Designing a minibinder for a Lysobacter sigma factor domain

A lone tryptophan sits on a helix at one side of this binding site, among other oily side chains. It belongs to our target, an RNA polymerase sigma factor 70 region 4 type 2 domain-containing protein from Lysobacter. The binder has 91 residues and four helices.

Target sequence: MDADFPLPFDKRLPTPAERVWAEFLSVLDALPPTARAAFMLHDVFGATLEDVSNVLGQPPAACREQLAMARRCAHEHARRLASPTRPS

Starting binder: SSSIAKKAKKILFDLIDSLKSLPPAPRAYIFYKAVKADEGGKLSEEIEKELEEAAAEYEEDSDEWKEFKKKVIELVKLISKLRKEEKKKKQ

Predicted structure:
Amino acid sequence: MDADFPLPFDKRLPTPAERVWAEFLSVLDALPPTARAAFMLHDVFGATLEDVSNVLGQPPAACREQLAMARRCAHEHARRLASPTRPS
Amino acid sequence: SSSIAKKAKKILFDLIDSLKSLPPAPRAYIFYKAVKADEGGKLSEEIEKELEEAAAEYEEDSDEWKEFKKKVIELVKLISKLRKEEKKKKQ
């Protein structure tokens, strides 16, 4: 008898793919909507900076700043996934 | 016109909203492409292998994937129309 075992049998640990996806969604949620949209258009769907500017109605310089913000955020989250877990 | 841009923007946001309903393999593949485009992210060998295995298990013809691709194609067409519109304004 173990009064201190609380875990239900249906609780599953996330797979690595689910962890990566959760980090990606976390990046998108952390970004302002326009930065999120610029990132998806340019880096995921392959649109040009001019396309991003035309779709979002913002000057190219502003779009560059939003892409830089999104890339910094995505890079930071990807670093956490890429960090080795070796003991030292 | 702003009408074309409004339609493209709406489809883009619909695509972003649909990411949460995609099967895990397409979701992982999309993130993998975004990380590689950044060039600053490097995933551990274990995670990268797991993502490759998940992508290999994804069925190319799933209904969710087909609908996602249709929206992307429509978005691309709207962007092409917008390019033509902006070209006229610059002349």

All structures and binding effects here are computed rather than measured, and they may be mistaken. Each round makes substitutions in the template, the best design so far, and is compared with it. The template changes only when a variant is predicted to bind better.

Round 1. Problem: What does A8→L do in the binder's first helix? Solution: It is predicted to weaken binding greatly. Leucine touches target V55 just as alanine does, but binder L82 loses its own contact with that valine. The larger side chain may crowd a spot that the first and fourth helices share.

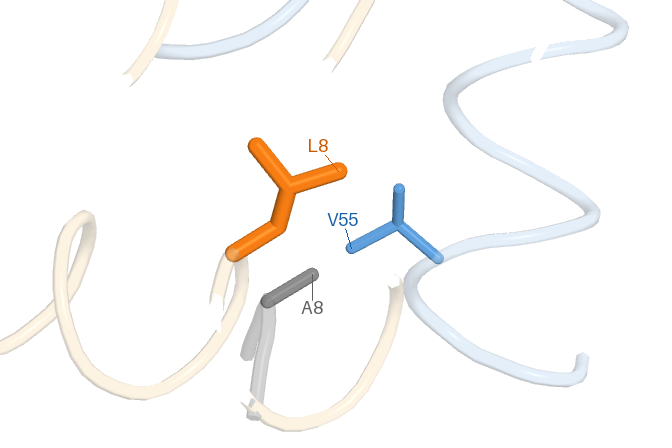
A8→L beside target V55, with the old side chain in gray, the new one in orange and target residues in blue. The close-ups each come from a single predicted structure, whose polar contacts are dashed; some don't hold up in repeat predictions, and the text doesn't count them.

Round 2. Problem: How do R83→Y and K90→E fare in the fourth helix? Solution: The pair is predicted to be very harmful. Binder R83 and K90 form salt bridges with target D51 and E50, respectively. Both bridges vanish: tyrosine lies against target N54, glutamate finds no lasting partner, and the binder settles differently. This acidic patch probably favors positive charges, though the two losses cannot be weighed separately.

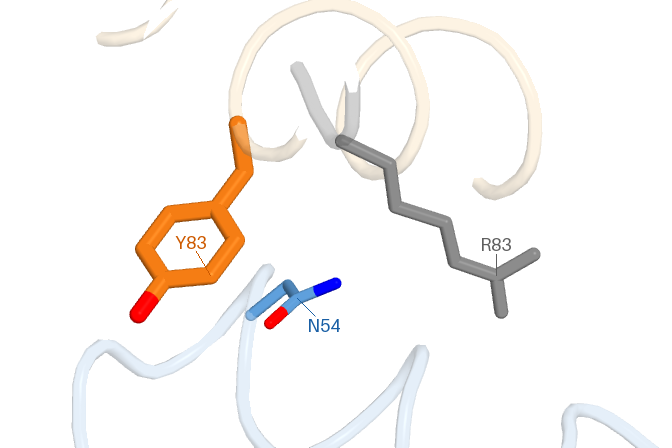
R83→Y near target N54, with the old binder overlaid on the new pose.

Round 3. Problem: What follows from F31→V and Y32→L in the second helix? Solution: This variant is predicted to bind better, and it becomes the template. Valine keeps phenylalanine's contacts with target V20 and F24, and trades target L81 for the tryptophan, W21. Position 32 stays off the target with either side chain. Elsewhere, binder K9 reaches target L56 and binder D38 reaches target H75. A compact side chain at 31 may let the helix seat better, but the credit belongs to the pair.

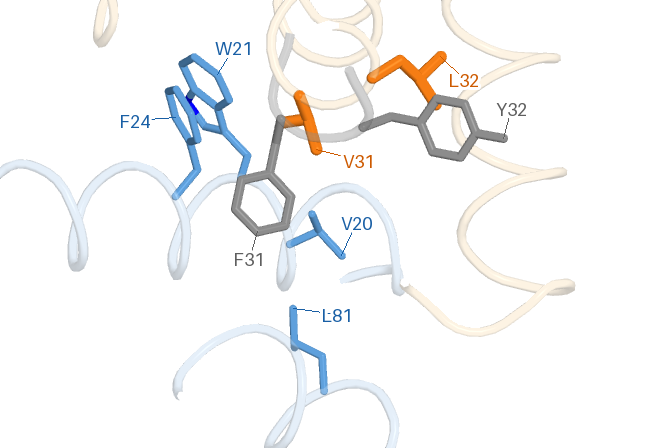
F31→V and Y32→L, shown with target V20, W21, F24 and L81.

Round 4. Problem: What about R27→T in the second helix with L82→F in the fourth? Solution: The result is expected to be a much weaker binder. Threonine keeps arginine's contact with target W21 and adds F24, but the binder moves, and its I30 and V31 both leave W21. At 82, phenylalanine retains target N54 while losing V55, perhaps because a rigid ring fits less well than leucine. Either substitution could be responsible.

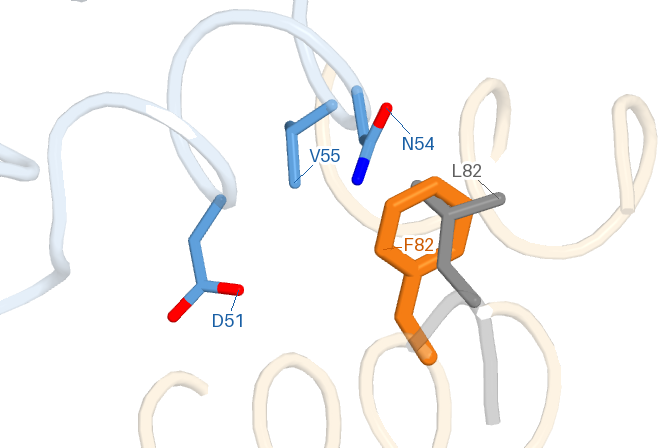
L82→F with target D51, N54 and V55.

Round 5. Problem: How does the binder respond to R27→K plus L51→I in the third helix? Solution: Together they are predicted to weaken binding. Lysine still meets target W21, but isoleucine drops leucine's contact with target A17, and binder D38 loses a hydrogen bond to target H75. Although both swaps preserve chemical character, shape may matter: isoleucine branches nearer the backbone, and lysine lacks arginine's flat tip.

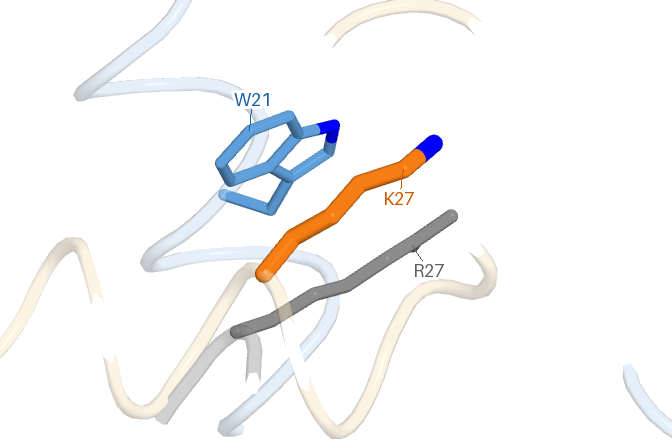
R27→K next to target W21.

Round 6. Problem: What is the effect of L12→M in the first helix? Solution: It is predicted to be harmful. Methionine keeps leucine's contacts with target A37, L41 and F45 and extends to M40, while binder L75 comes away from F45. The longer, more flexible chain may disturb the packing around that ring.

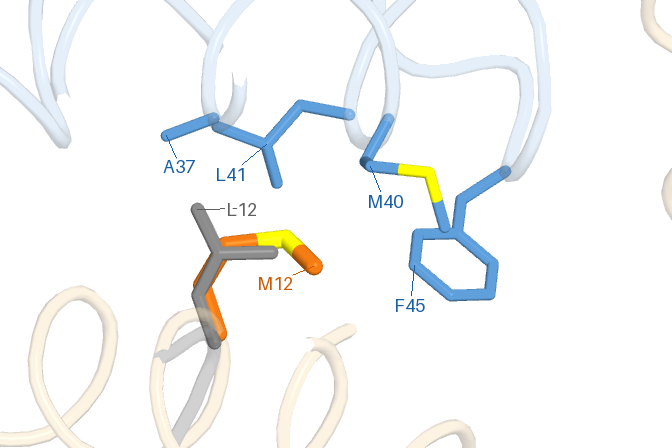
L12→M among target A37, M40, L41 and F45.

Round 7. Problem: What happens with A37→M in the second helix and L43→V in the following loop? Solution: The design is predicted to bind worse. Methionine, like alanine, rests against target D43, so its extra bulk finds no new partner. Shortening binder L43 removes its faint contact with target V20, A78 and L81, and binder D38 also leaves target R71. Crowding at 37 and lost reach at 43 are both plausible causes.

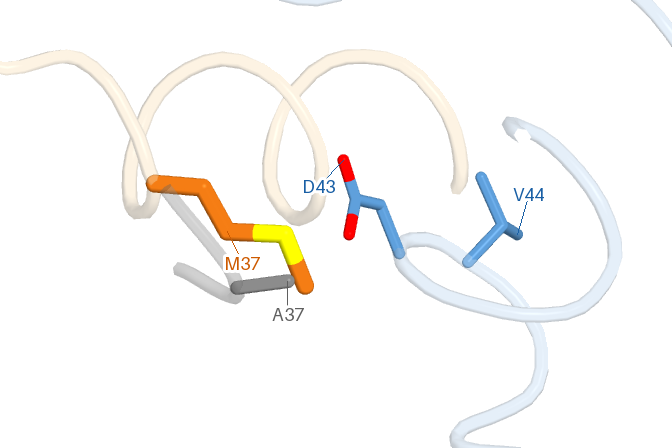
A37→M near target D43 and V44.

Round 8. Problem: Where do V31→E in the second helix and E48→A in the third lead? Solution: They give what is expected to be a weaker binder. Valine lies against target V20, W21 and F24, whereas glutamate holds none of them. The binder repositions, and its R27 and I30 leave W21. Position 48 has no stable contact before or after, so the likelier cause is a charge facing an oily surface, though this pairing cannot prove it.

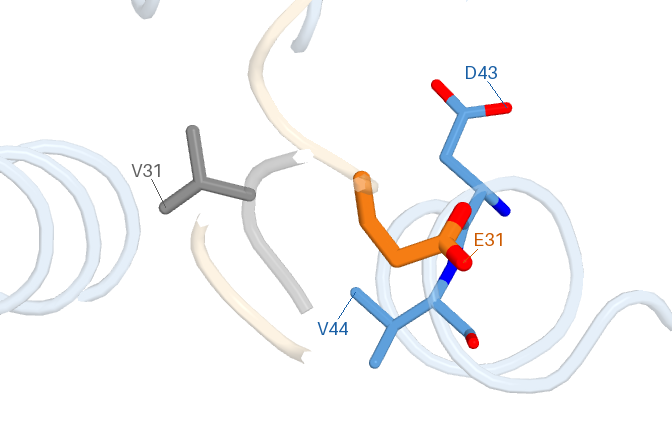
V31→E with target D43 and V44, the old binder superimposed on the new pose.

Round 9. Problem: What does V72→R do in the fourth helix? Solution: It is predicted to strengthen binding, and it joins the template. Valine only touches target F45, while arginine keeps that contact and adds a hydrogen bond to the F45 backbone. Its long stem can lie against the ring while its tip donates the bond, which apparently outweighs binder I30 losing target V44.

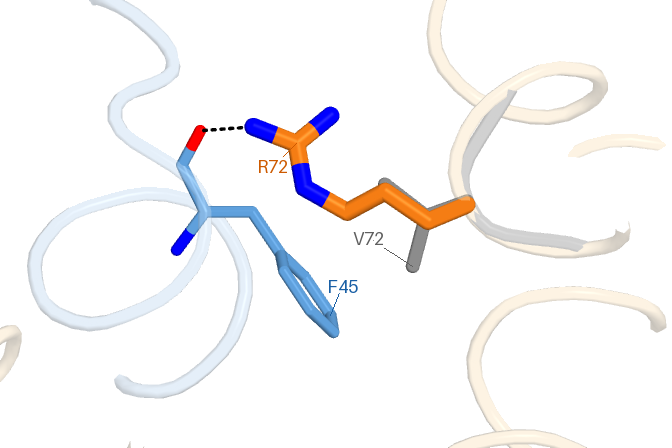
V72→R beside target F45.

Round 10. Problem: How does A34→Y fare in the second helix? Solution: This substitution is predicted to be harmful. Alanine just grazes target F24, F39, D43 and V44, and tyrosine makes firmer contact with target F24, F39 and A74. However, binder V31 loses target F24 and binder D38 loses target R71. The ring seems to win its place at its neighbors' expense.

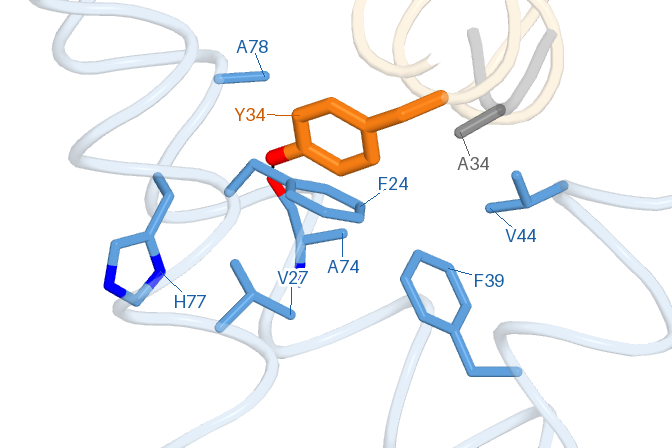
A34→Y amid target residues including F24, F39, V44 and A74.

Round 11. Problem: What comes of A37→H in the second helix with E50→Y in the third? Solution: The combination is predicted to bind worse. Histidine still touches target D43, but alanine's backbone hydrogen bond to target R71 is gone, as is the salt bridge from binder D38 to R71. Tyrosine simply inherits glutamate's contact with target P16. Bulk at 37 is the more obvious suspect, although it is not tested alone.

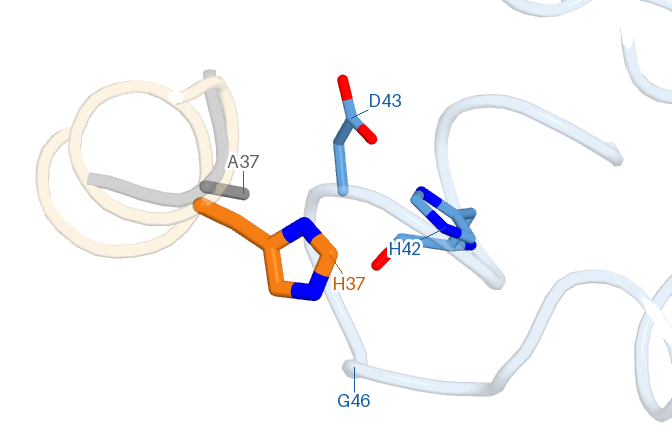
A37→H with target H42, D43 and G46.

Round 12. Problem: What if I30→F in the second helix accompanies R72→V in the fourth? Solution: Binding is predicted to weaken sharply. Phenylalanine abandons isoleucine's partners, target W21 and F24, for target V44. Valine at 72 gives up the hydrogen bond to the target's F45 backbone, and binder D38 loses its bonds to target R71 and H75. Undoing round 9 probably explains part of the drop, and a poorly fitting ring at 30 may add to it.

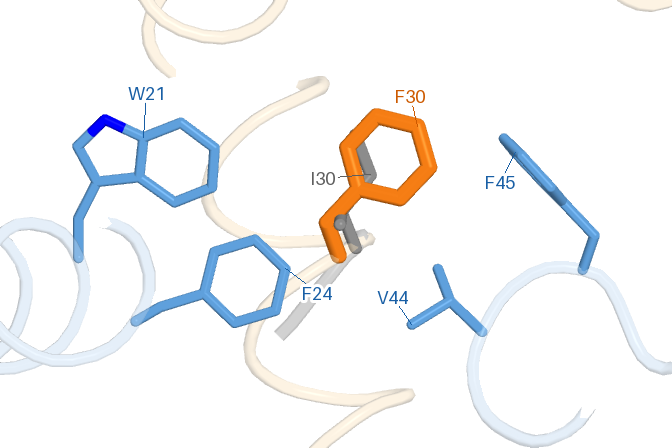
I30→F with target W21, F24, V44 and F45.

Round 13. Problem: How do L15→V in the first helix and R27→F in the second compare with the template? Solution: They are predicted to be harmless but bring no clear gain, so neither is kept. Valine preserves leucine's contact with target F45. Phenylalanine spreads beyond target W21 to F24 and V44, while the binder shifts and its I30 loses W21 and F24. The new ring may merely take over the isoleucine's job.

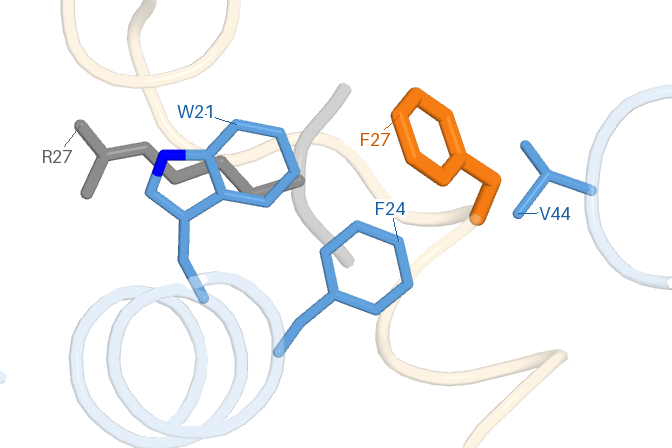
R27→F with target W21, F24 and V44, the old binder aligned to the new pose.

Round 14. Problem: What does I16→L do in the first helix? Solution: The variant is expected to be a far weaker binder. Leucine retains isoleucine's contacts with target R36 and M40 and adds target A37, so the local contacts do not explain the drop. Farther away, binder D38 loses its bonds to target R71 and H75. Different branching may subtly alter how the binder sits.

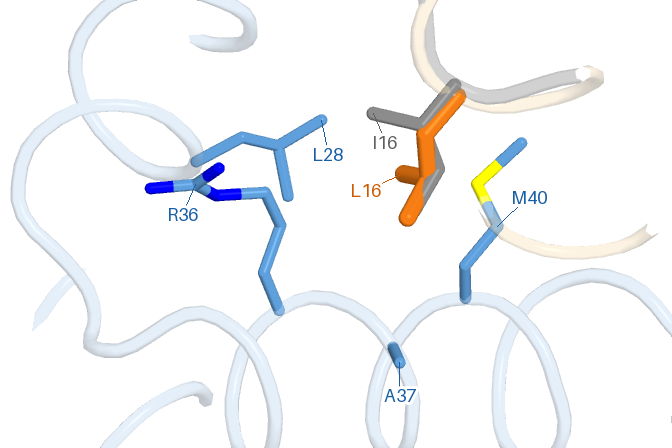
I16→L among target L28, R36, A37 and M40.

Round 15. Problem: What is the effect of R27→I on its own? Solution: It is predicted to weaken binding. Isoleucine adds target F24 and V44 to arginine's contact with W21, but the binder slides, pulling its I30 off W21 and its K9 off target V55. As with threonine and phenylalanine here, reaching F24 coincides with displacing binder I30, which suggests the two positions compete for space.

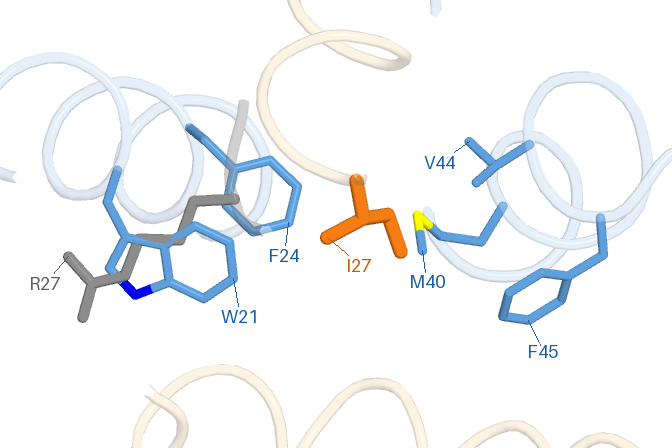
R27→I with target W21, F24, M40, V44 and F45, the old binder overlaid on the new pose.

Round 16. Problem: What happens with A5→L near the start of the first helix? Solution: Predicted binding is about the same, and the template stands. Leucine touches target V55 as alanine does, while binder A8 loses V55 and binder F13 loses target P33 and A37. The end of the helix may have more room for bulk than position 8, but filling it brings no evident benefit.

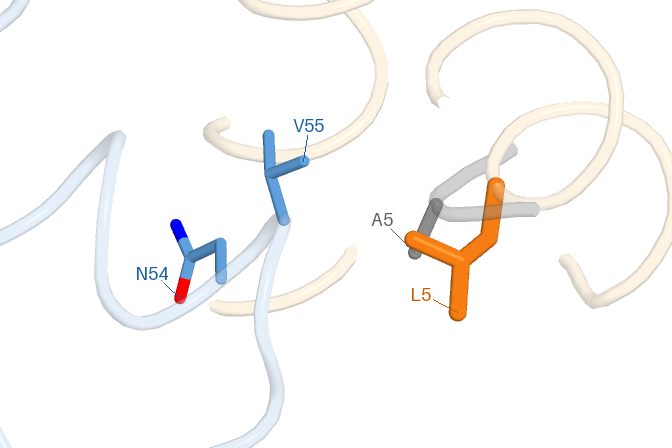
A5→L near target N54 and V55.

Round 17. Problem: How does A37→G fare in the second helix? Solution: The design is predicted to bind worse. Glycine hardly reaches target D43 and lacks alanine's backbone hydrogen bond to target R71. It also tends to loosen helices. Taken with the methionine and histidine variants, this suggests that alanine is small enough to fit yet firm enough to hold the backbone in place.

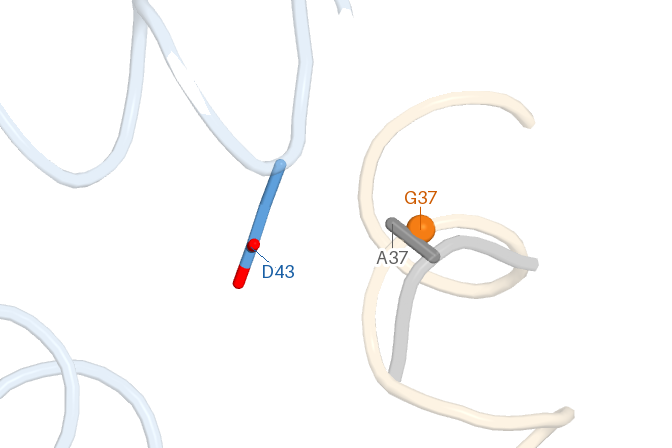
A37→G beside target D43.

Round 18. Problem: What follows from L75→V in the fourth helix? Solution: It is predicted to be very harmful. Leucine reaches target F45, whereas the shorter valine only brushes target L41. Binder R72 also loses its hydrogen bond to the F45 backbone, so leucine probably both covers the ring and helps keep the arginine in position.

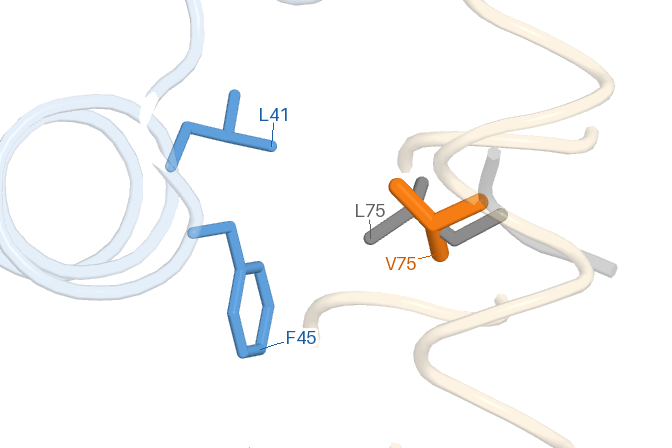
L75→V with target L41 and F45.

The best design overall comes from round 9 and carries F31→V, Y32→L and V72→R. It is predicted to bind much better than the starting binder, with a confidently modelled interface.

Final binder: SSSIAKKAKKILFDLIDSLKSLPPAPRAYIVLKAVKADEGGKLSEEIEKELEEAAAEYEEDSDEWKEFKKKRIELVKLISKLRKEEKKKKQ

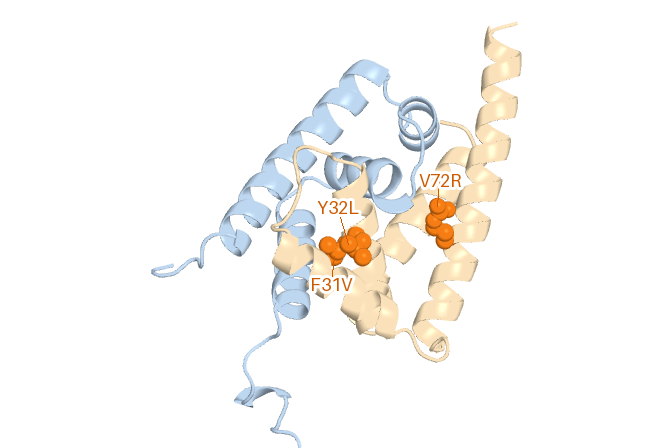
The final complex, with the target in pale blue, the binder in pale orange and the side chains that differ from the start as orange spheres.

What does this target want from a binder? The predictions favor close-fitting hydrophobic side chains on its oily patches. Around target F45, that means leucine at binder positions 12 and 75, with arginine at 72 to bond to the target's backbone. Target W21 and F24 suit the compact binder I30 and V31, with R27 alongside the tryptophan. Against target R36 and M40, binder position 16 favors isoleucine over leucine.

At the polar edges, the predictions favor complementary charges: binder R83 and K90 opposite target D51 and E50, and binder D38 beside target R71 and H75. Alanine is preferred at binder positions 8, 34 and 37.

The changes to avoid are bulk at those alanines, glycine at 37, a shorter side chain at 75 and, judging from paired substitutions, a charge at 31 or a ring at 30 or 82. A side chain that touches more of this target is often predicted to bind worse when its neighbors lose their contacts in exchange.